# Side chains at the interface of a minibinder and a PqqD family protein

The target is a PqqD family protein from an unclassified Brachybacterium.

Target sequence: MRYRLKDLVHDEHEDGTMWVGALPHGPIVQVTGAGLLVMDAMLAAEGEPRDAAEITAFLRTMYEDLPVEAEGMIAEFLRELEQLGVVEQEH

Starting binder sequence: SSRREEFYRELARAVLEKYRNGEPVEIPVFDDESLSRYYRVIIDKDGDITVIRLDDDEDDEEEEERIAELREAVRDFIDELEEYLQ

Predicted starting complex, target first:
């Protein structure tokens, strides 16, 4: 399942926290740690759809100790973000 | 930066609209390692902050500290938003 970020506003604080507004009607969401890495990967895609495997592969090029379960965890995270209106499914 | 100011201005508008409709502001919070939805923070129109844990894991002192830190971070965040409403 491939996703792209919806039209949203975001702010990354120096403490490693990102606040995301899925405006005009969506929630404010807070992410840190691994969630921040996923959000940064999707922001770097500049609207190109990505699936969990693609995001995981990208992160493994930058970080050597991702858990074996990372792809499954990212897939569930994307599903949660879609339910919150932060991302949308491609087609 | 101007990007940060734009972010807070847009969020302040959204928060104000929720308050006009009698709706609370809700903030889903994801755990930094498991990527699971961990807390749901609710801010009512009076500024009262409620933190609701979304899983049934056991409580401990570290979690109570984490909840206190989250409450403070949310309070600081809302205080900053209110500056953009003036």
């Amino acid at each position: 399942m491939r996703y792209r970020l919806k039209d949203l506003v975001h702010d990354e604080h120096e403490d490693g926290t990102m606040w995301v507004g899925a405006l005009p009607h969506g929630p404010i969401v807070q992410v840190t740690g691994a969630g921040l890495l996923v959000m940064d990967a999707m922001l770097a895609a500049e609207g190109e759809p990505r699936d969990a495997a693609e995001i995981t592969a990208f992160l493994r090029t930058m970080y050597e100790d991702l858990p074996v379960e990372a792809e499954g965890m990212i897939a569930e995270f994307l599903r949660e973000l879609e339910q919150l209106g932060v991302v949308e499914q491609e087609h | 930066s101007s990007r940060r100011e734009e972010f807070y201005r847009e969020l302040a508008r959204a928060v104000l609209e929720k308050y006009r409709n009698g709706e609370p502001v809700e903030i889903p919070v994801f755990d930094d390692e498991s990527l699971s939805r961990y807390y749901r923070v609710i801010i009512d129109k009076d500024g009262d902050i409620t933190v609701i844990r979304l899983d049934d894991d056991e409580d401990d002192e570290e979690e109570e500290e984490r909840i206190a830190e989250l409450r403070e971070a949310v309070r600081d965040f809302i205080d900053e938003l209110e500056e953009y409403l003036q």

All structures and binding effects here were computed from models of the interface, and none was measured.

## The two helices and the loop

The first variant combined Leu11→Tyr + Ala73→Tyr + Phe77→Gln. In the binder's first helix, Leu11 lay against target Val9, Leu23 and Ile28. In its second, Ala73 grazed target Trp19, while Phe77 rested on target Trp19 and Ile28. The variant was predicted to lose much of its affinity, and no reliable complex emerged. The tyrosines may have crowded this hydrophobic surface, or glutamine may have been too polar for it.

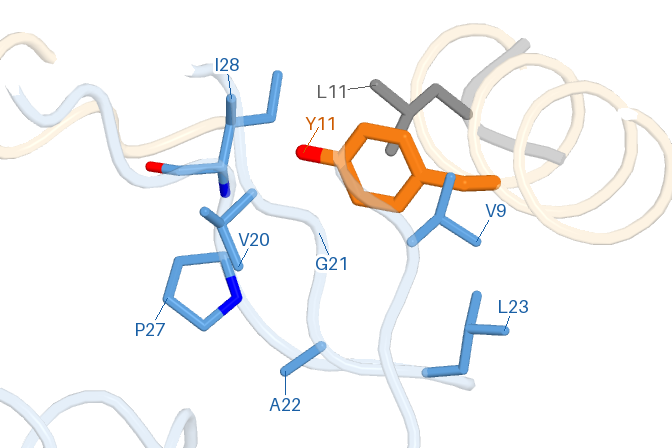
Leu11→Tyr near target Val9, Leu23 and Ile28, with the old side chain gray, the new one orange and target residues blue. Each close-up shows one of several predicted models, with close polar atoms joined by dashes; the text goes by what most predictions agree on, which may be fewer bonds.

Leu11→Met + Arg37→Lys + Ala73→Val revisited two of those sites and replaced a loop arginine that formed a salt bridge with target Glu80 and touched Leu84. Introducing these mutations left predicted affinity about unchanged. Met11 met target Gly21, Leu23 and Ile28, Val73 settled against Trp19, and Lys37 made no lasting contact. The salt bridge may have been dispensable, or its loss offset elsewhere.

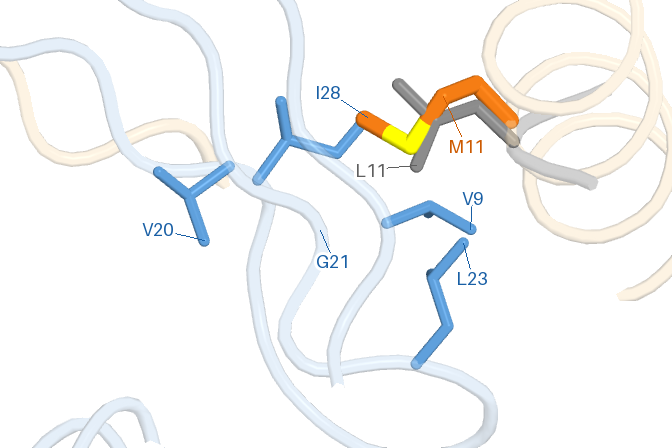
Leu11→Met beside target Gly21, Leu23 and Ile28.

Next came Lys18→Tyr + Phe30→Gln + Leu35→Phe. Binder Lys18 only skimmed target His25 and Gly26, but the strand residue Phe30 nestled among target Val29, Val31, Phe77, Glu80, Leu81 and Leu84. Leu35, in the loop, covered target Ala34, Met73, Ile74 and Phe77. Relative to the baseline, the best design so far, this variant was predicted to bind far worse, and its placement was uncertain. A polar amide in the largely nonpolar Phe30 site was one plausible cause.

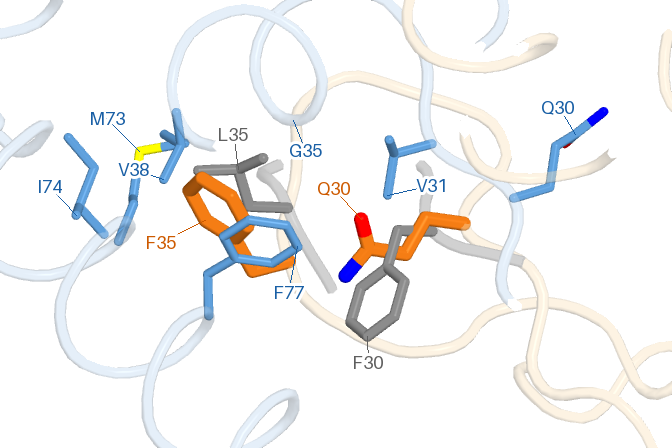
Phe30→Gln and Leu35→Phe laid onto the earlier design's pose, near target Val31, Met73, Ile74 and Phe77.

Leu70→Phe enlarged a second-helix residue that scarcely reached target Gln30. With this mutation, modelled binding fell sharply, and the binder had no dependable position. So faint a contact did not explain the loss, though the ring may have disturbed the binder's own packing.

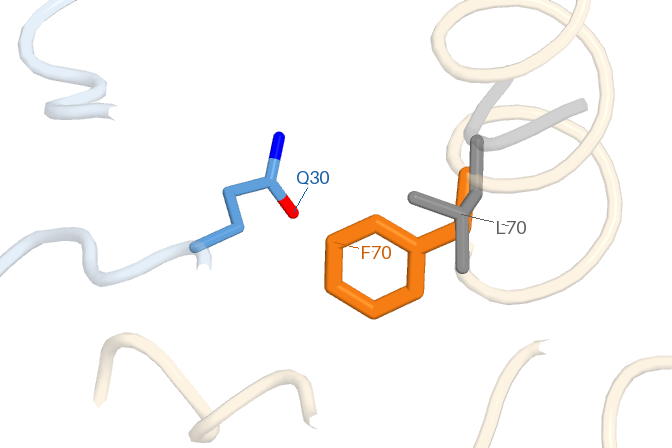
Leu70→Phe near target Gln30.

Arg4→Val + Tyr8→Phe + Leu35→Gly altered the first helix and the loop. Binder Arg4 formed a salt bridge with target Asp11, Tyr8 hydrogen-bonded to target His13, and Leu35 covered the patch around target Ile74. Predicted affinity dropped steeply, without a trustworthy pose. Each mutation removed the group that made an interaction, so none could be singled out.

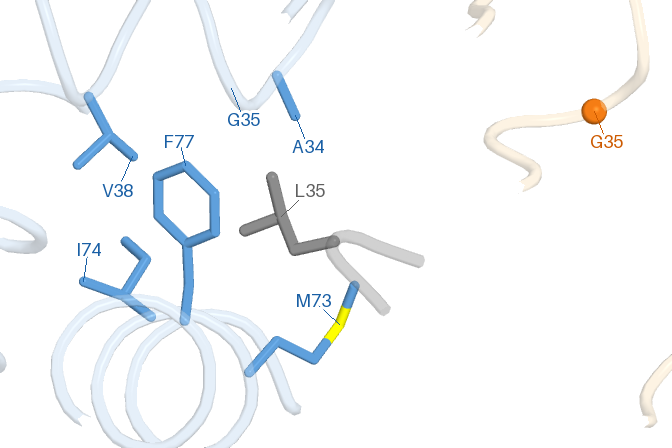
Leu35→Gly laid onto the earlier design's pose, near target Ala34, Met73, Ile74 and Phe77.

## The strand and its surroundings

Pro28→Ile changed a binder strand residue that touched target Pro27, Val29 and Leu84 and shared a backbone hydrogen bond with Gln30. The variant was predicted to gain substantial affinity and became the baseline. The isoleucine gave up the Val29 contact, kept the others and added a backbone hydrogen bond with target Ile28. Proline lacks an amide hydrogen, so replacing it probably allowed fuller strand pairing. Binder Ala14 and Lys18 also reached target Leu23.

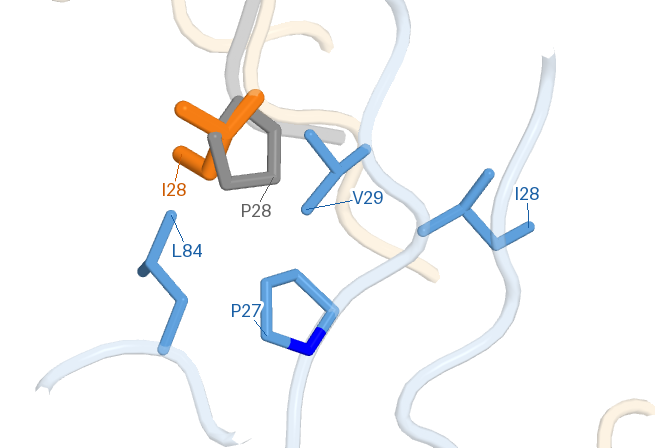
Pro28→Ile among target Pro27, Ile28, Val29 and Leu84.

Phe30→Met + Glu33→Phe + Leu35→Gln replaced the binder residues on either side of target Phe77, along with a loop glutamate that barely met target Ala34 and Met73. Introducing them greatly decreased predicted affinity. Met30 lost target Val31, Gln35 made no steady contact, and Phe33 took over the patch that Leu35 had covered. Covering that surface from another position was apparently not enough to compensate.

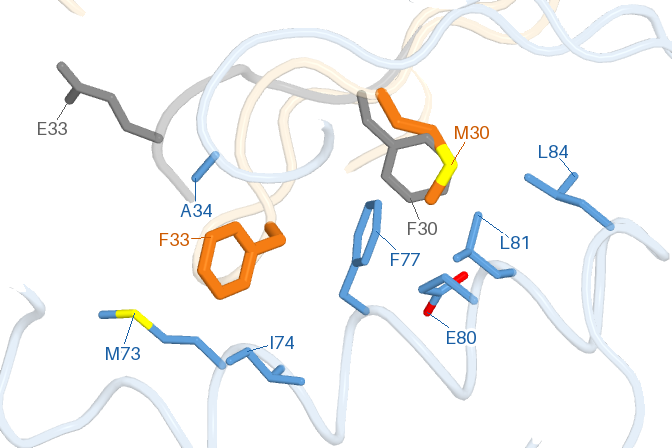
Phe30→Met and Glu33→Phe near target Met73, Ile74, Phe77 and Leu81.

Phe77→Leu shrank the binder side chain resting on target Trp19 and Ile28. Relative to the baseline, it was predicted to bind better, and it was carried forward. Leu77 kept only Trp19, and binder Lys18 lost its hold near target Leu23. Lost contacts did not explain a gain, but leucine may have fitted more easily while remaining hydrophobic.

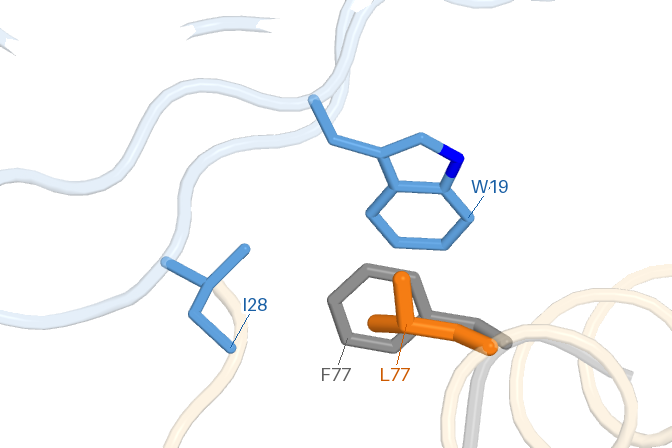
Phe77→Leu beside target Trp19 and Ile28.

Leu70→His returned to the binder position at the fringe of target Gln30. Once it was made, computed binding went down. Histidine touched Gln30 just as lightly. With the phenylalanine result, this suggested that a ring suited the position less well than leucine, perhaps for reasons internal to the binder.

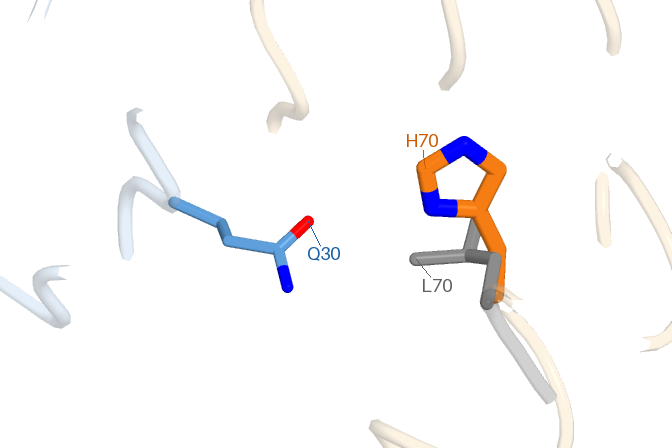
Leu70→His near target Gln30.

Val29→His replaced a binder strand residue lying against target Gln30. Predicted affinity fell a long way, although histidine kept that contact and added a hydrogen bond to Gln30. Compact, β-branched valine favors strand geometry, and the new bond may not have repaid its loss.

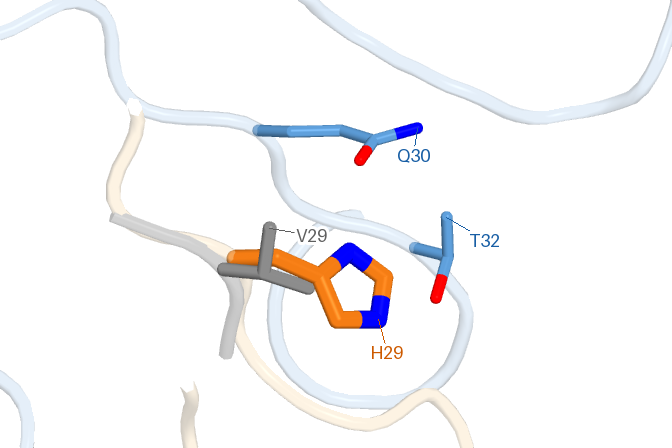
Val29→His beside target Gln30 and Thr32.

Glu10→Leu + Val29→His + Leu35→Phe paired that histidine with changes at binder Glu10, which touched target Val9, and Leu35, on the Ile74 patch. This variant was predicted to lose affinity heavily and could not be docked with confidence. His29 alone had been very costly, so little could be inferred about its companions.

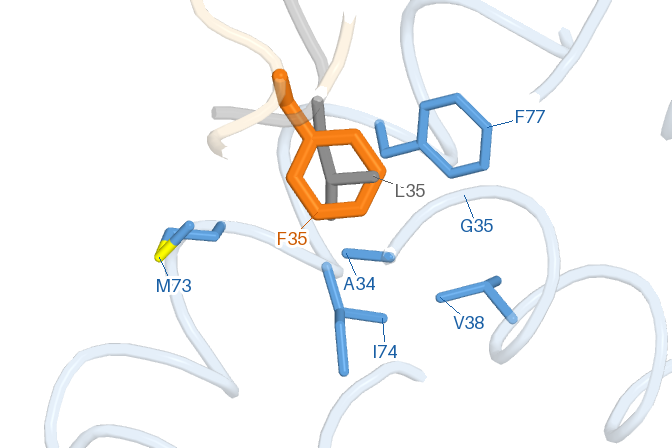
Leu35→Phe near target Ala34, Met73, Ile74 and Phe77.

Ile27→Val trimmed a binder strand residue that contacted target Trp19 and Ile28. Introducing it left modelled affinity essentially the same, and the baseline kept isoleucine. Valine reached both partners, suggesting that the extra carbon contributed little.

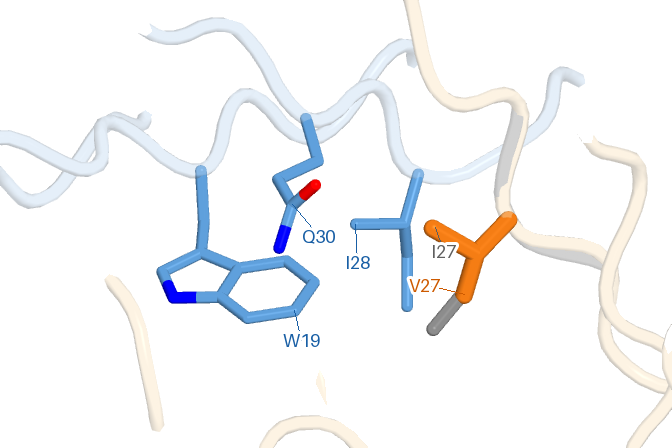
Ile27→Val near target Trp19, Ile28 and Gln30.

Ile27→Val + Phe30→Leu + Ser34→Leu added changes at the binder's Phe30 site and at a loop serine that brushed target Met73. Relative to the baseline, the combination was predicted to bind much worse. Leu30 no longer reached target Val31, Glu80 or Leu81, and binder Arg37 lost its salt bridge. Since Val27 alone had been neutral and Leu34 stayed peripheral, an underfilled Phe30 site was the likeliest cause.

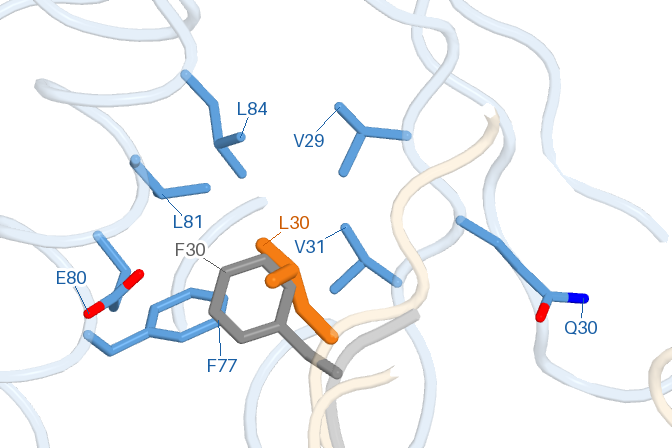
Phe30→Leu among target Val31, Phe77, Leu81 and Leu84.

Leu35→Tyr put a ring on the binder residue covering target Ala34, Met73, Ile74 and Phe77. With this change, predicted binding declined. Tyrosine kept those partners and also reached target Gly35 and Val38. Broader contact was therefore no guarantee of a better fit, and the ring or its hydroxyl may have sat awkwardly on this nonpolar patch.

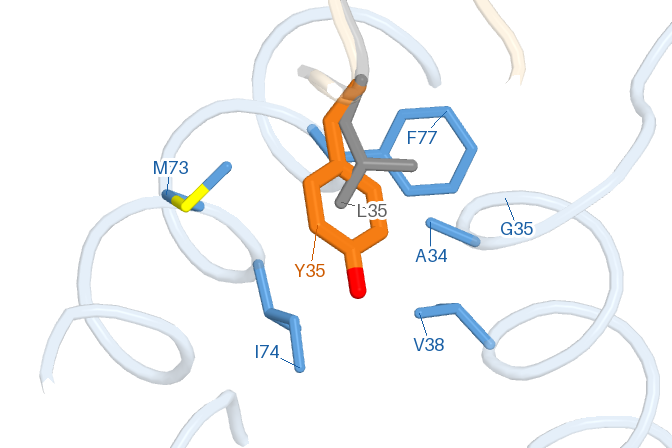
Leu35→Tyr against target Ala34, Gly35, Val38, Met73, Ile74 and Phe77.

Ile28→Leu + Phe30→Asp + Glu33→Asp altered the binder's strand-pairing isoleucine, the ring beside target Leu81, and the glutamate skirting target Met73. Predicted affinity plunged, leaving no credible binding arrangement. A carboxylate among hydrophobic residues and near target Glu80 was probably the main liability, although it was not tested alone.

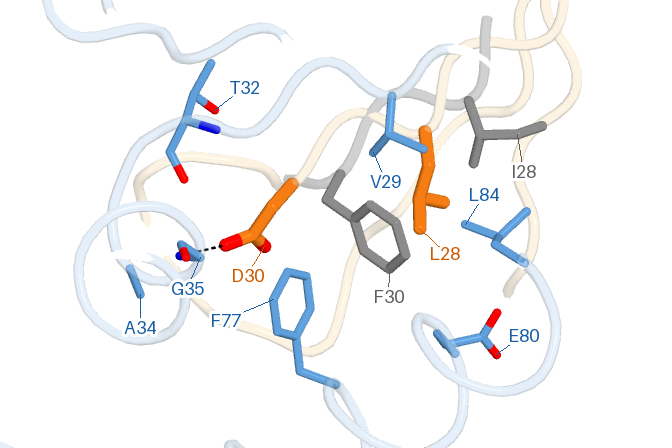
Phe30→Asp and Ile28→Leu near target Val29, Phe77, Glu80 and Leu84.

Ile27→Tyr enlarged the binder side chain facing target Trp19 and Ile28. The variant was predicted to lose a great deal of affinity. Tyrosine kept both partners, but binder Leu11 and Ala14 lost target Leu23, and Phe30 lost target Leu81. A site that accepted valine or isoleucine seemed unable to hold a ring without shifting the wider interface.

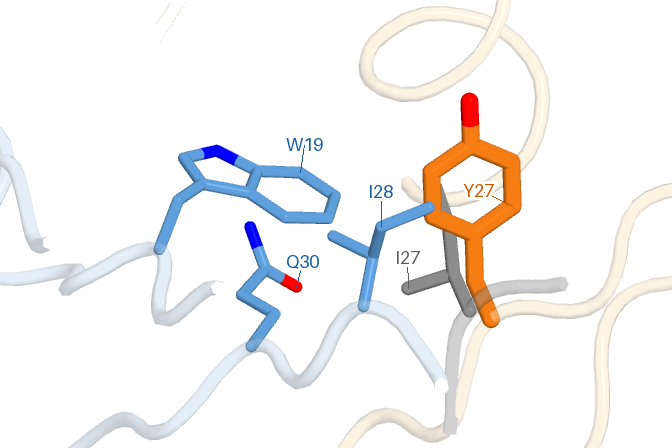
Ile27→Tyr near target Trp19, Ile28 and Gln30.

## The first helix and the loop's edge

Glu6→Arg + Leu11→Val + Arg37→Leu changed both ends of the interface. Binder Glu6 touched target Val9, Leu11 touched target Leu23 and Ile28, and Arg37 engaged target Glu80, Gln83 and Leu84. Introducing the set increased predicted affinity, making it the new baseline. Arg6 barely reached Val9, Val11 kept Leu23, and Leu37 leaned on Glu80 with no salt bridge. Elsewhere, binder Arg3 met target His10, and Tyr8 hydrogen-bonded to target Asp11. The first helix may have seated better, but no single mutation could be credited.

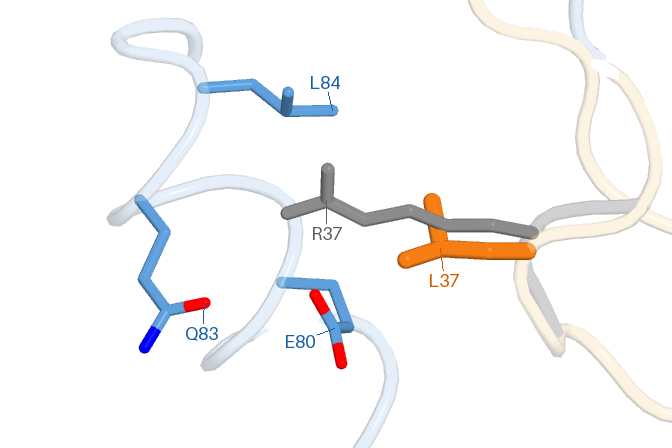
Arg37→Leu beside target Glu80, Gln83 and Leu84.

Tyr8→His replaced the binder residue now hydrogen-bonded to target Asp11. Relative to the baseline, it was predicted to bind about equally and was not adopted. Histidine only grazed Asp11, so that bond probably contributed little.

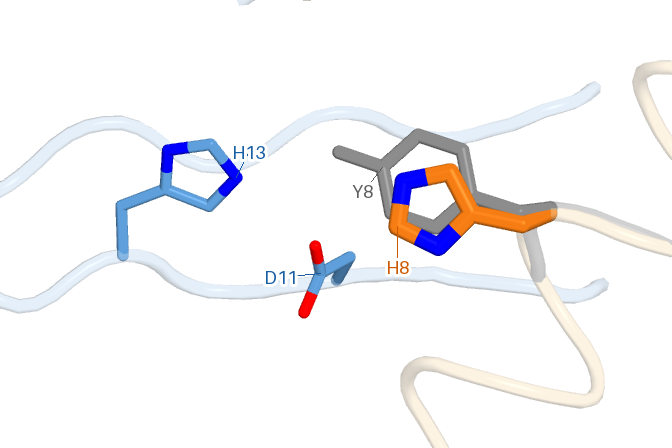
Tyr8→His near target Asp11 and His13.

Ser34→Tyr enlarged the binder loop residue at the edge of target Met73. When it was made, computed binding held roughly steady, and the baseline stood. Tyrosine hardly touched Met73 either, suggesting a peripheral position with room to spare.

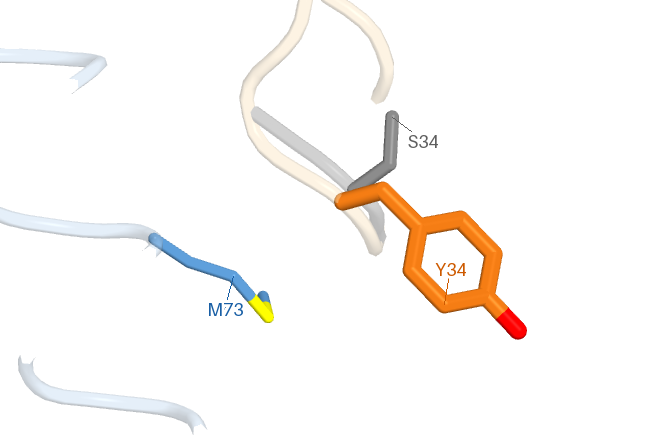
Ser34→Tyr near target Met73.

## What the target asks of a binder

The best design carried Glu6→Arg + Leu11→Val + Pro28→Ile + Arg37→Leu + Phe77→Leu. It had a confidently modelled interface and was predicted to bind far better than the starting design.

Final binder sequence: SSRRERFYREVARAVLEKYRNGEPVEIIVFDDESLSLYYRVIIDKDGDITVIRLDDDEDDEEEEERIAELREAVRDLIDELEEYLQ

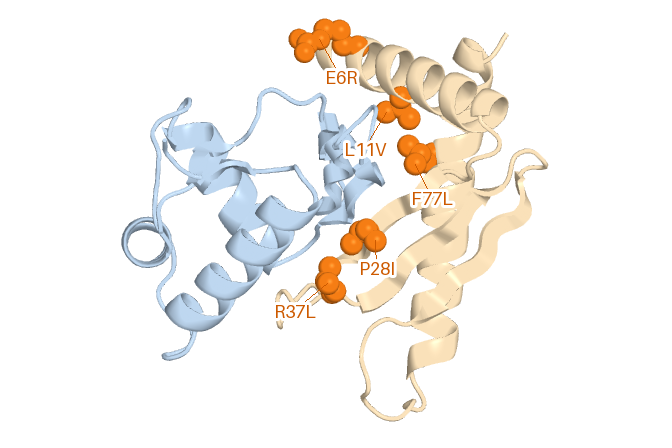
The final complex, with the target pale blue, the binder pale orange and side chains that differ from the start as orange spheres.

The predictions favored a binder strand paired backbone to backbone with target Ile28 and Gln30. That strand did best with isoleucine or valine at 27, isoleucine rather than proline at 28, and valine at 29. Binder Phe30 filled the site around target Val31, Phe77, Leu81 and Leu84, and Leu35 covered target Ala34, Met73 and Ile74. Every variant replacing Phe30 or Leu35 fared worse, though only Leu35→Tyr was tested alone.

On the helices, the models favored moderate hydrophobic side chains: leucine at binder 77 against target Trp19, and an aliphatic residue at 11 against target Leu23. Binder Phe7, spanning target Val9 and Trp19, was never varied, and the salt bridge from Arg4 to target Asp11 was never tested in isolation. Binder positions 8, 34 and 37 appeared more tolerant. The predictions argued against rings at 27, 29, 35 and 70, and against smaller or polar side chains at 30, even when a replacement offered additional contacts.